Substitutions in a nanobody against an archaeal RNA-binding protein

The starting design was a nanobody directed at an RNA-binding protein, or possibly one domain of it, from an unclassified member of Candidatus Bathyarchaeota. All structures and binding effects were computed, and none was measured. Residues are numbered sequentially along each chain, without an antibody numbering scheme.

Target: MAELRESLGLDLEEFFGTKPRIELLETRDCEVFLSNGKAVLLRMDDNIVPTLLFDEYLPLLPRVVVDMGAIPHICNGADVMAPGILRVEGEFSKDDLVLVVDERHGRPLAVGRALTDSETVKSAKHGRVVKNLHYVGDKIWKTLKKI

Starting nanobody: QVQLQESGGGLVQAGGSLRLSCAASERRSNFFAVGWFRQGPGKEREFAAAILMLGGIRYYADSVKGRFTISRDNDKNTVYLQMNSLKPDDTAVYYCAANKSFRVDRIYRPDGYKYWGQGTQVTVSS

Backbone model:
């Protein structure tokens, strides 16, 4: 972790408050921002996404609950398909972030981007409805677990 | 110094609609949250709606839920409040507010927001 450049247009010290130590980890595919050694944000192109380790933020996201059959696919990077969804908790619009969770324990599996609104997802029978951005077991996840 | 500018207020008959806009003076304002507050005659400033810029999470006061919709356009750095089914009780000065800090426990409260616009008057006639 070399010298960190303040993120493009983000004042991370103000965002996290209380004089956090901010670090930047650059990877080939994204930038990872750490606050006091904890990975909290990913920058993917022009999007900022919470990591699956940002425990304070993840509970704020609306939830897409998937069945047991969907879990292996999501944890292998697949997008969420409508048939794999058991229910939606909370409200969202197209392009909002959602937390994909399992049916048994509500365990976080992925952070995704909604491809349509929550009402449409609730009634959808077919098609891709959430784009998988960051999931348990991806390259970034494995890197973050070692920190 | 970040400045917020509201627009879209005006006079409307009950049952009508208005769309308020809140634009920041800087293109990359990096807000954590943007909210709308309103102050009716002789009343305290009260929460109406807010959106978290990371992820698009939305909050509404019970009095406006189902009638108001907060949204954003990141390309224009603008937050909107679509107000439908307006009632005379919705008459107020509407303020846009923003904060750059991660303070989710204060989303509903005016002291959770550091930056404020000058306000735009919404008047709903019967």
């Amino acid at each position: 972790m070399a010298e960190l450049r303040e993120s493009l247009g983000l004042d991370l010290e103000e965002f996290f408050g209380t004089k956090p130590r901010i670090e930047l980890l650059e990877t080939r595919d994204c930038e990872v921002f750490l606050s006091n050694g904890k990975a909290v944000l990913l920058r993917m192109d022009d999007n900022i996404v919470p990591t699956l380790l940002f425990d304070e933020y993840l509970p704020l996201l609306p939830r897409v609950v998937v069945d047991m059959g969907a879990i292996p696919h999501i944890c292998n990077g697949a997008d969420v398909m409508a048939p794999g969804i058991l229910r939606v908790e909370g409200e969202f619009s197209k392009d909002d972030l959602v937390l994909v969770v399992d049916e048994r324990h509500g365990r976080p599996l992925a952070v995704g981007r909604a491809l349509t609104d929550s009402e449409t997802v609730k009634s959808a029978k077919h098609g891709r409805v959430v784009k998988n951005l960051h999931y348990v077991g991806d390259k970034i996840w494995k890197t973050l677990k070692k920190i | 110094q970040v400045q917020l500018q509201e627009s879209g207020g005006g006079l409307v008959q009950a049952g009508g609609s208005l769309r308020l806009s809140c634009a920041a003076s800087e293109r990359r304002s990096n807000f954590f949250a943007v909210g709308w507050f309103r102050q009716g005659p002789g009343k305290e400033r009260e929460f109406a709606a807010a959106i978290l810029m990371l992820g698009g999470i939305r909050y509404y006061a019970d009095s406006v839920k189902g009638r108001f919709t907060i949204s954003r356009d990141n390309d224009k750095n603008t937050v909107y409040l679509q107000m439908n089914s307006l009632k005379p009780d919705d008459t107020a000065v509407y303020y846009c507010a923003a904060n750059k800090s991660f303070r989710v426990d204060r989303i509903y409260r005016p002291d959770g927001y550091k930056y404020w616009g000058q306000g735009t008057q919404v008047t709903v006639s019967s």

All three binding loops met the target. In CDR1, Asn30 lay against target Gly9 and Leu10, and Phe32 against Phe15 and Tyr57. In CDR2, Leu54 and Ile57 flanked target Tyr57, and Arg58 formed a salt bridge with Asp96. In CDR3, Lys100 and Ser101 met target Glu14, while Phe102 rested among aromatic side chains. Each step below altered the best design so far, called the reference.

1. Relative to the starting design, changing glycine 55 to arginine and phenylalanine 102 to isoleucine made the predicted interaction much weaker. Gly55 had hydrogen-bonded, backbone to backbone, with target strand residue Leu97, and Phe102 had contacted target Phe15, Phe54, Glu56 and Tyr57. The variant could not be placed reliably. Crowding at the strand or loss of the aromatic ring may have been responsible.

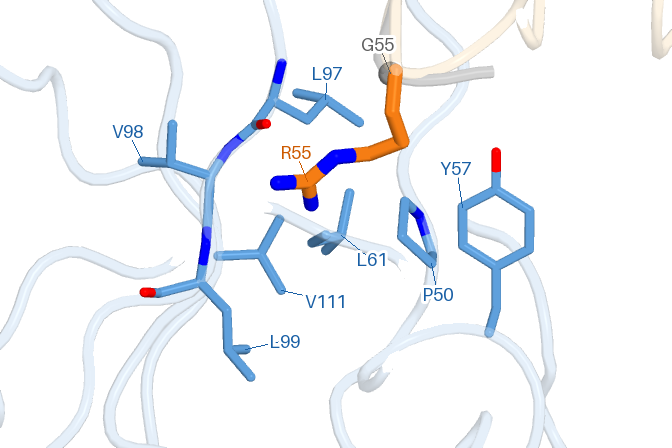
Glycine 55 to arginine, overlaid on the earlier pose near target Tyr57 and Leu97, with the old side chain gray, the new one orange and target residues blue. Dashes in these pictures mark polar contacts in a single prediction; a bond that most other predictions lack is treated as absent in the text.

2. According to the prediction, the variant with leucine 52 to serine and glycine 56 to tryptophan bound far worse than the reference. In CDR2, Leu52 had only grazed target Tyr57 and Leu60, and Gly56 had grazed Asp96. No dependable binding arrangement emerged, perhaps because these residues shaped the loop.

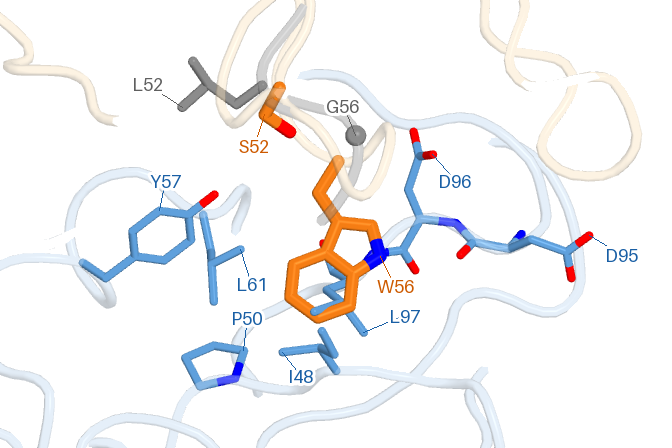
Leucine 52 to serine and glycine 56 to tryptophan, overlaid on the earlier pose near target Tyr57 and Asp96.

3. For predicted binding, glycine 56 to alanine with serine 101 to isoleucine was very harmful. Ser101 had hydrogen-bonded to the backbone of target Glu14, and the variant's position was uncertain. Glycine allows backbone angles that even alanine disfavors, which could explain trouble with both small and large replacements at 56.

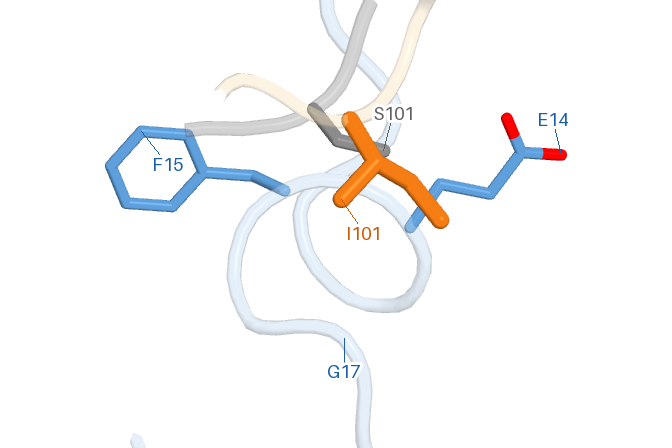
Serine 101 to isoleucine beside target Glu14 and Phe15.

4. The asparagine 30 to serine substitution seemed, in the model, to help. Asn30 had hydrogen-bonded to the backbone of target Gly9 and touched Gly9 and Leu10. Ser30 lacked that bond and lay against Leu10 and Asp11, so a shorter polar side chain may have fitted this target loop better. The variant became the reference.

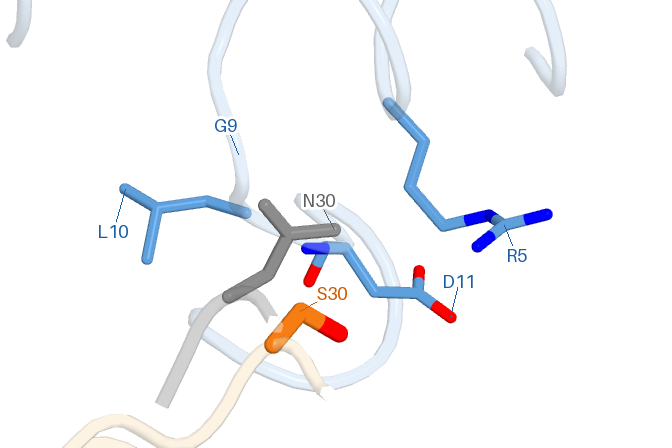
Asparagine 30 to serine beside target Gly9, Leu10 and Asp11.

5. Against the reference, the variant with leucine 52 to isoleucine and isoleucine 57 to proline lost on predicted affinity. Ile52 pressed more closely on target Tyr57, while Pro57 kept target Leu60 and Leu61 but gave up Tyr57. The binder's Phe32 also left that tyrosine, suggesting disturbed packing around its ring.

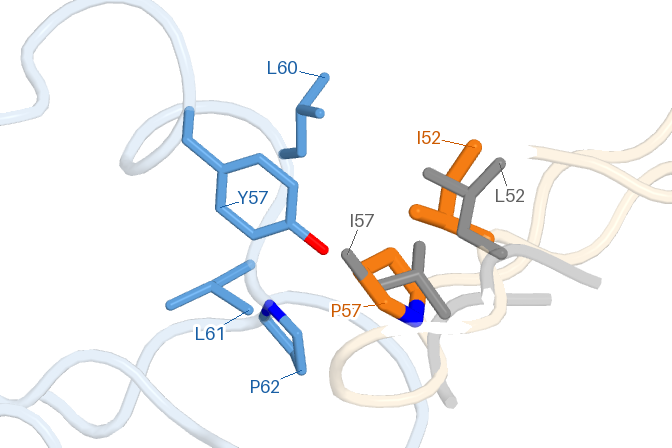
Leucine 52 to isoleucine and isoleucine 57 to proline near target Tyr57, Leu60 and Leu61.

6. Relative to the reference, phenylalanine 31 to methionine with leucine 54 to valine weakened the predicted interaction. Met31 lost the faint contact Phe31 had made with target Leu10. Val54, like leucine, touched target Ile48 and Tyr57 and hydrogen-bonded to Tyr57 through its backbone. Such similar contacts did not explain the decline.

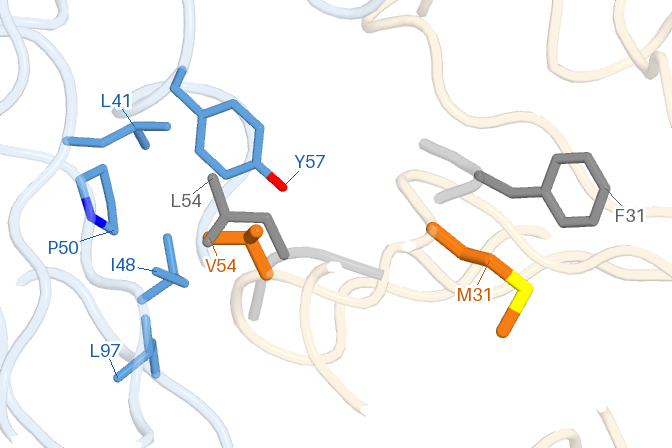
Phenylalanine 31 to methionine and leucine 54 to valine, with target Ile48, Pro50 and Tyr57.

7. The variant with glycine 56 to leucine and phenylalanine 102 to isoleucine was predicted to bind far worse than the reference. It had no well-defined placement. Leucine added bulk near target Asp96, and isoleucine removed the flat ring lying among target Phe15, Phe54 and Tyr57. Either could have been the cause.

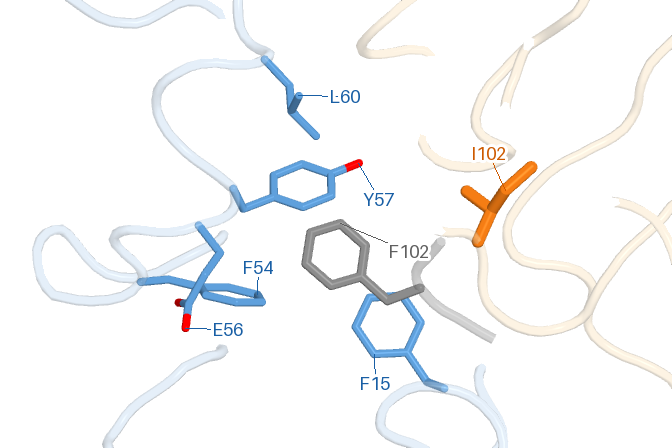
Phenylalanine 102 to isoleucine, overlaid on the earlier pose among target Phe15, Phe54 and Tyr57.

8. For modelled binding, leucine 54 to tyrosine with isoleucine 57 to valine was severely harmful. Leu54 had sat against target Ile48 and Tyr57, and Ile57 against Tyr57, Leu60 and Leu61. The model found no convincing complex. Tyrosine may have overfilled the first hydrophobic site, or valine underfilled the second.

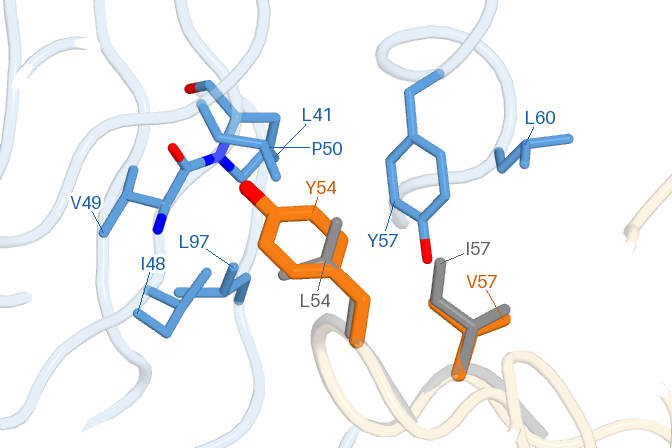
Leucine 54 to tyrosine and isoleucine 57 to valine, overlaid on the earlier pose near target Ile48, Tyr57 and Leu60.

9. The lysine 100 to arginine substitution seemed to hurt predicted binding badly. Arg100 kept lysine's contact with target helix residue Glu14, added a salt bridge to it, and formed a backbone hydrogen bond with Phe15. These apparent gains left the result unexplained, showing that added bonds need not improve a design.

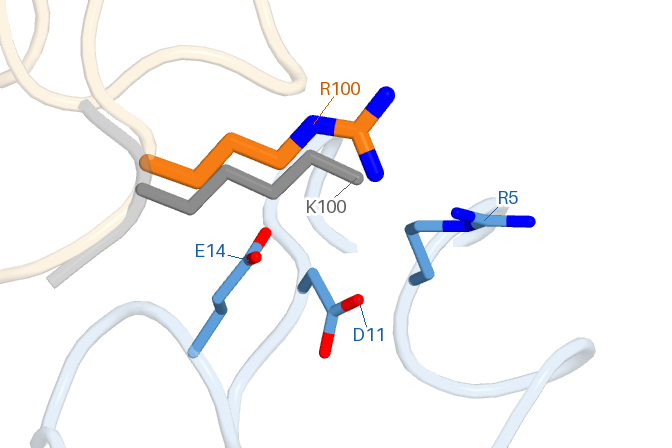
Lysine 100 to arginine near target Arg5, Asp11 and Glu14.

10. Against the reference, the variant with leucine 52 to alanine and isoleucine 57 to valine lost heavily on predicted affinity. Both substitutions trimmed side chains facing target Tyr57 and Leu60, and no reliable arrangement was found. Too little hydrophobic surface may have remained against that patch.

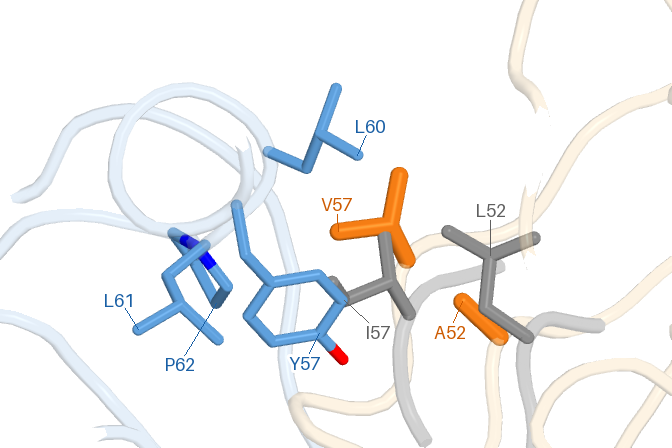
Leucine 52 to alanine and isoleucine 57 to valine near target Tyr57, Leu60 and Leu61.

11. Relative to the reference, serine 101 to lysine with valine 104 to proline strengthened the predicted interaction. Lys101 only brushed target Glu14 and Phe15, as serine now did, and Pro104 retained valine's contact with target Leu60. The contacts offered no explanation, though proline might have stiffened CDR3, or lysine complemented the nearby glutamate. Both substitutions entered the reference.

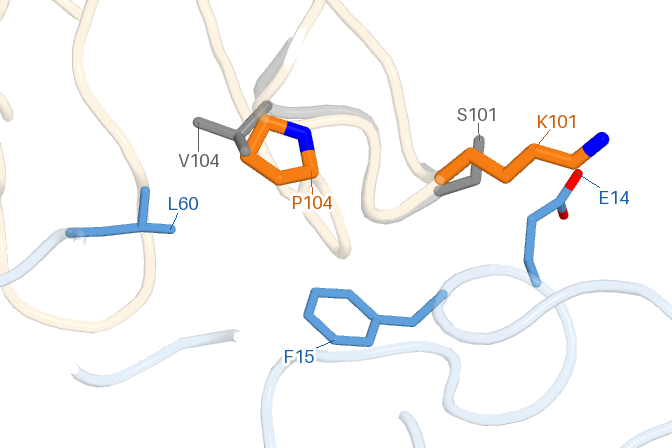
Serine 101 to lysine and valine 104 to proline near target Glu14, Phe15 and Leu60.

12. According to the prediction, the tyrosine 108 to glycine variant bound about as well as the reference. Neither residue at this CDR3 position made a lasting target contact, which probably explained the tolerance. Tyr108 was retained.

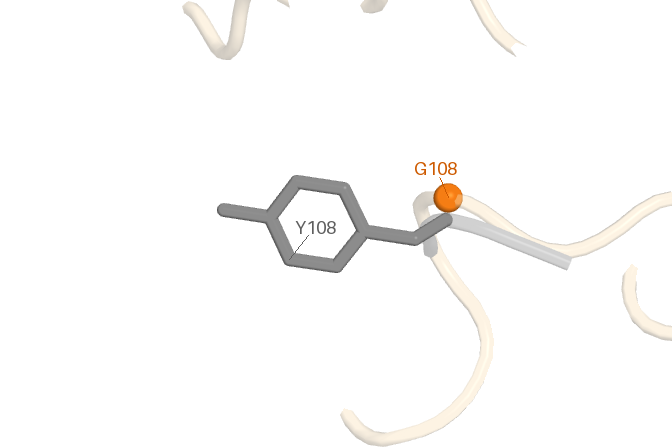
Tyrosine 108 to glycine, with no target residue close enough to draw.

13. For predicted binding, arginine 28 to alanine with isoleucine 57 to proline was beneficial. Ala28 lost arginine's slight contact with target Glu6. Pro57 exchanged target Tyr57 for Pro62 while keeping Leu60 and Leu61. Elsewhere, the binder's Phe32 reached target Leu60, Leu54 reached Leu41, and Tyr59 hydrogen-bonded to the Leu60 backbone, suggesting a closer fit. Proline had accompanied a loss in step 5, so its value may have depended on its neighbors. Both substitutions passed into the reference.

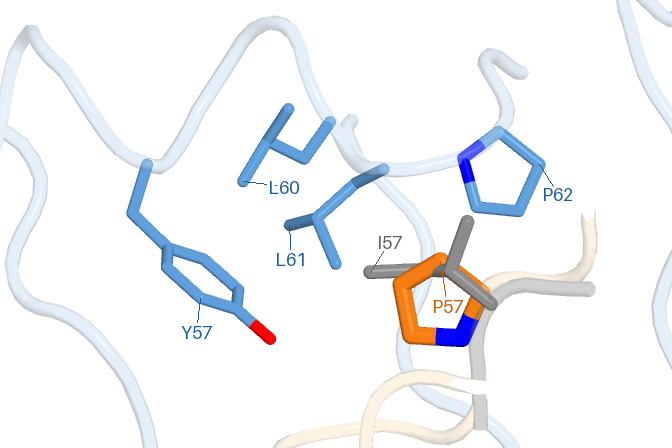
Isoleucine 57 to proline beside target Leu60, Leu61 and Pro62.

14. Changing serine 30 to arginine and phenylalanine 102 to tyrosine seemed, by computation, to hurt greatly. Serine had by now only skimmed target Gly9 and Leu10; Arg30 formed a backbone hydrogen bond with Gly9 but approached the like-charged Arg5. Tyr102 hydrogen-bonded to the target Glu56 backbone but lost Phe54 and Leu60. Repulsion or poorer hydrophobic packing may have outweighed the new bonds, including a salt bridge from Lys100 to target Glu14.

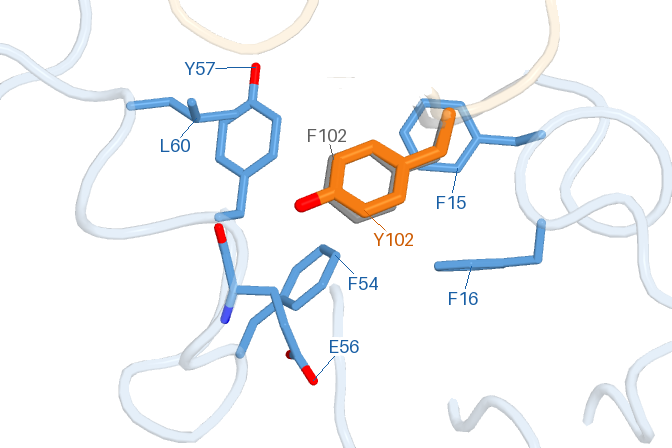
Phenylalanine 102 to tyrosine among target Phe15, Phe54, Glu56 and Tyr57.

15. Against the reference, the variant with serine 30 to glycine and leucine 52 to isoleucine lost on predicted affinity. Gly30 gained a backbone hydrogen bond with target Gly9. Position 52 shifted from target Leu60 to Tyr57, while Leu54 lost target Leu41 and Pro50, and Phe102 lost Leu60. As in step 5, isoleucine's branching near the backbone may have unsettled neighboring contacts.

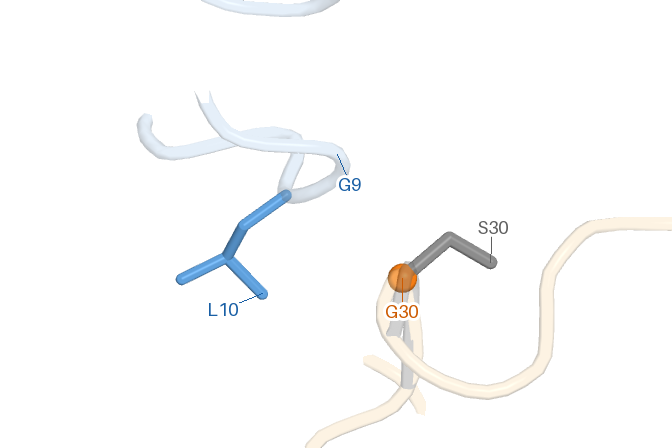
Serine 30 to glycine beside target Gly9 and Leu10.

16. Relative to the reference, leucine 54 to tyrosine with proline 104 to tyrosine made the predicted interaction far weaker. Leu54 had nestled among target Leu41, Ile48, Pro50 and Tyr57, and Pro104 against Leu60. The variant could not be positioned with confidence, possibly because one or both rings were too large.

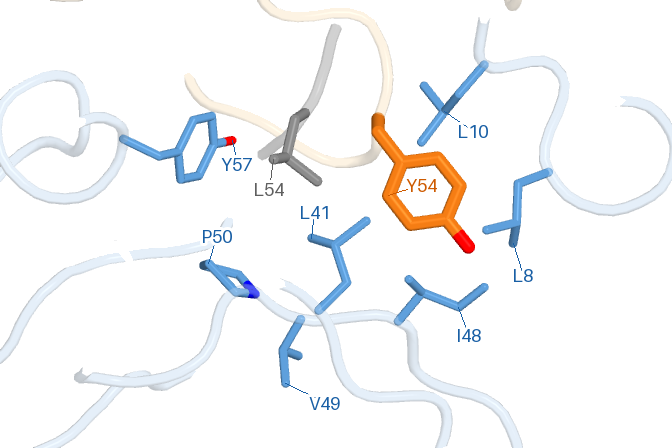
Leucine 54 to tyrosine near target Leu41, Ile48, Pro50 and Tyr57.

The best design came from step 13. It carried Ala28, Ser30, Pro57, Lys101 and Pro104, had a confidently modelled interface, and was predicted to bind far better than the start.

Final nanobody: QVQLQESGGGLVQAGGSLRLSCAASERASSFFAVGWFRQGPGKEREFAAAILMLGGPRYYADSVKGRFTISRDNDKNTVYLQMNSLKPDDTAVYYCAANKKFRPDRIYRPDGYKYWGQGTQVTVSS

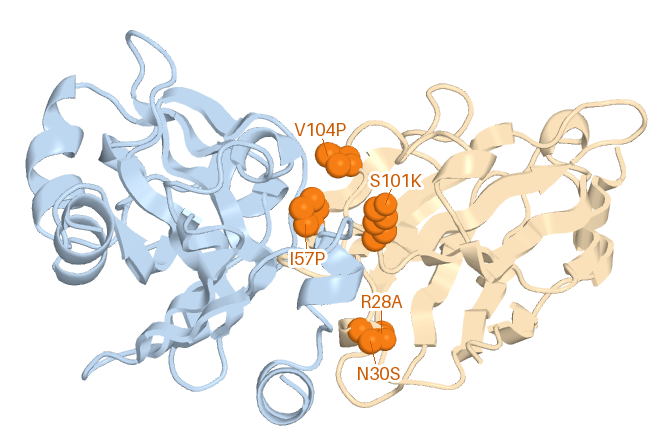
The final complex, with the target pale blue, the binder pale orange and side chains differing from the start as orange spheres.

The predictions favored close hydrophobic packing around target Phe15, Tyr57 and Leu60. On the binder, this meant phenylalanine at 32 and 102, leucine at 52 and 54, and compact prolines at 57 and 104. Polar anchors surrounded that core: backbone hydrogen bonds from Leu54, Gly55 and Phe102, Arg58 against target Ser93 and Asp96, and Tyr59 against the Leu60 backbone. At the edges, the predictions favored serine at 30 and lysine over arginine at 100.

They disfavored designs that replaced Gly55, Gly56, Leu52 or Phe102, put tyrosine or valine at 54, or brought positive charge close to target Arg5. Only the preferences at 30 and 100 came from single substitutions; the others were inferred from pairs or from contacts alone.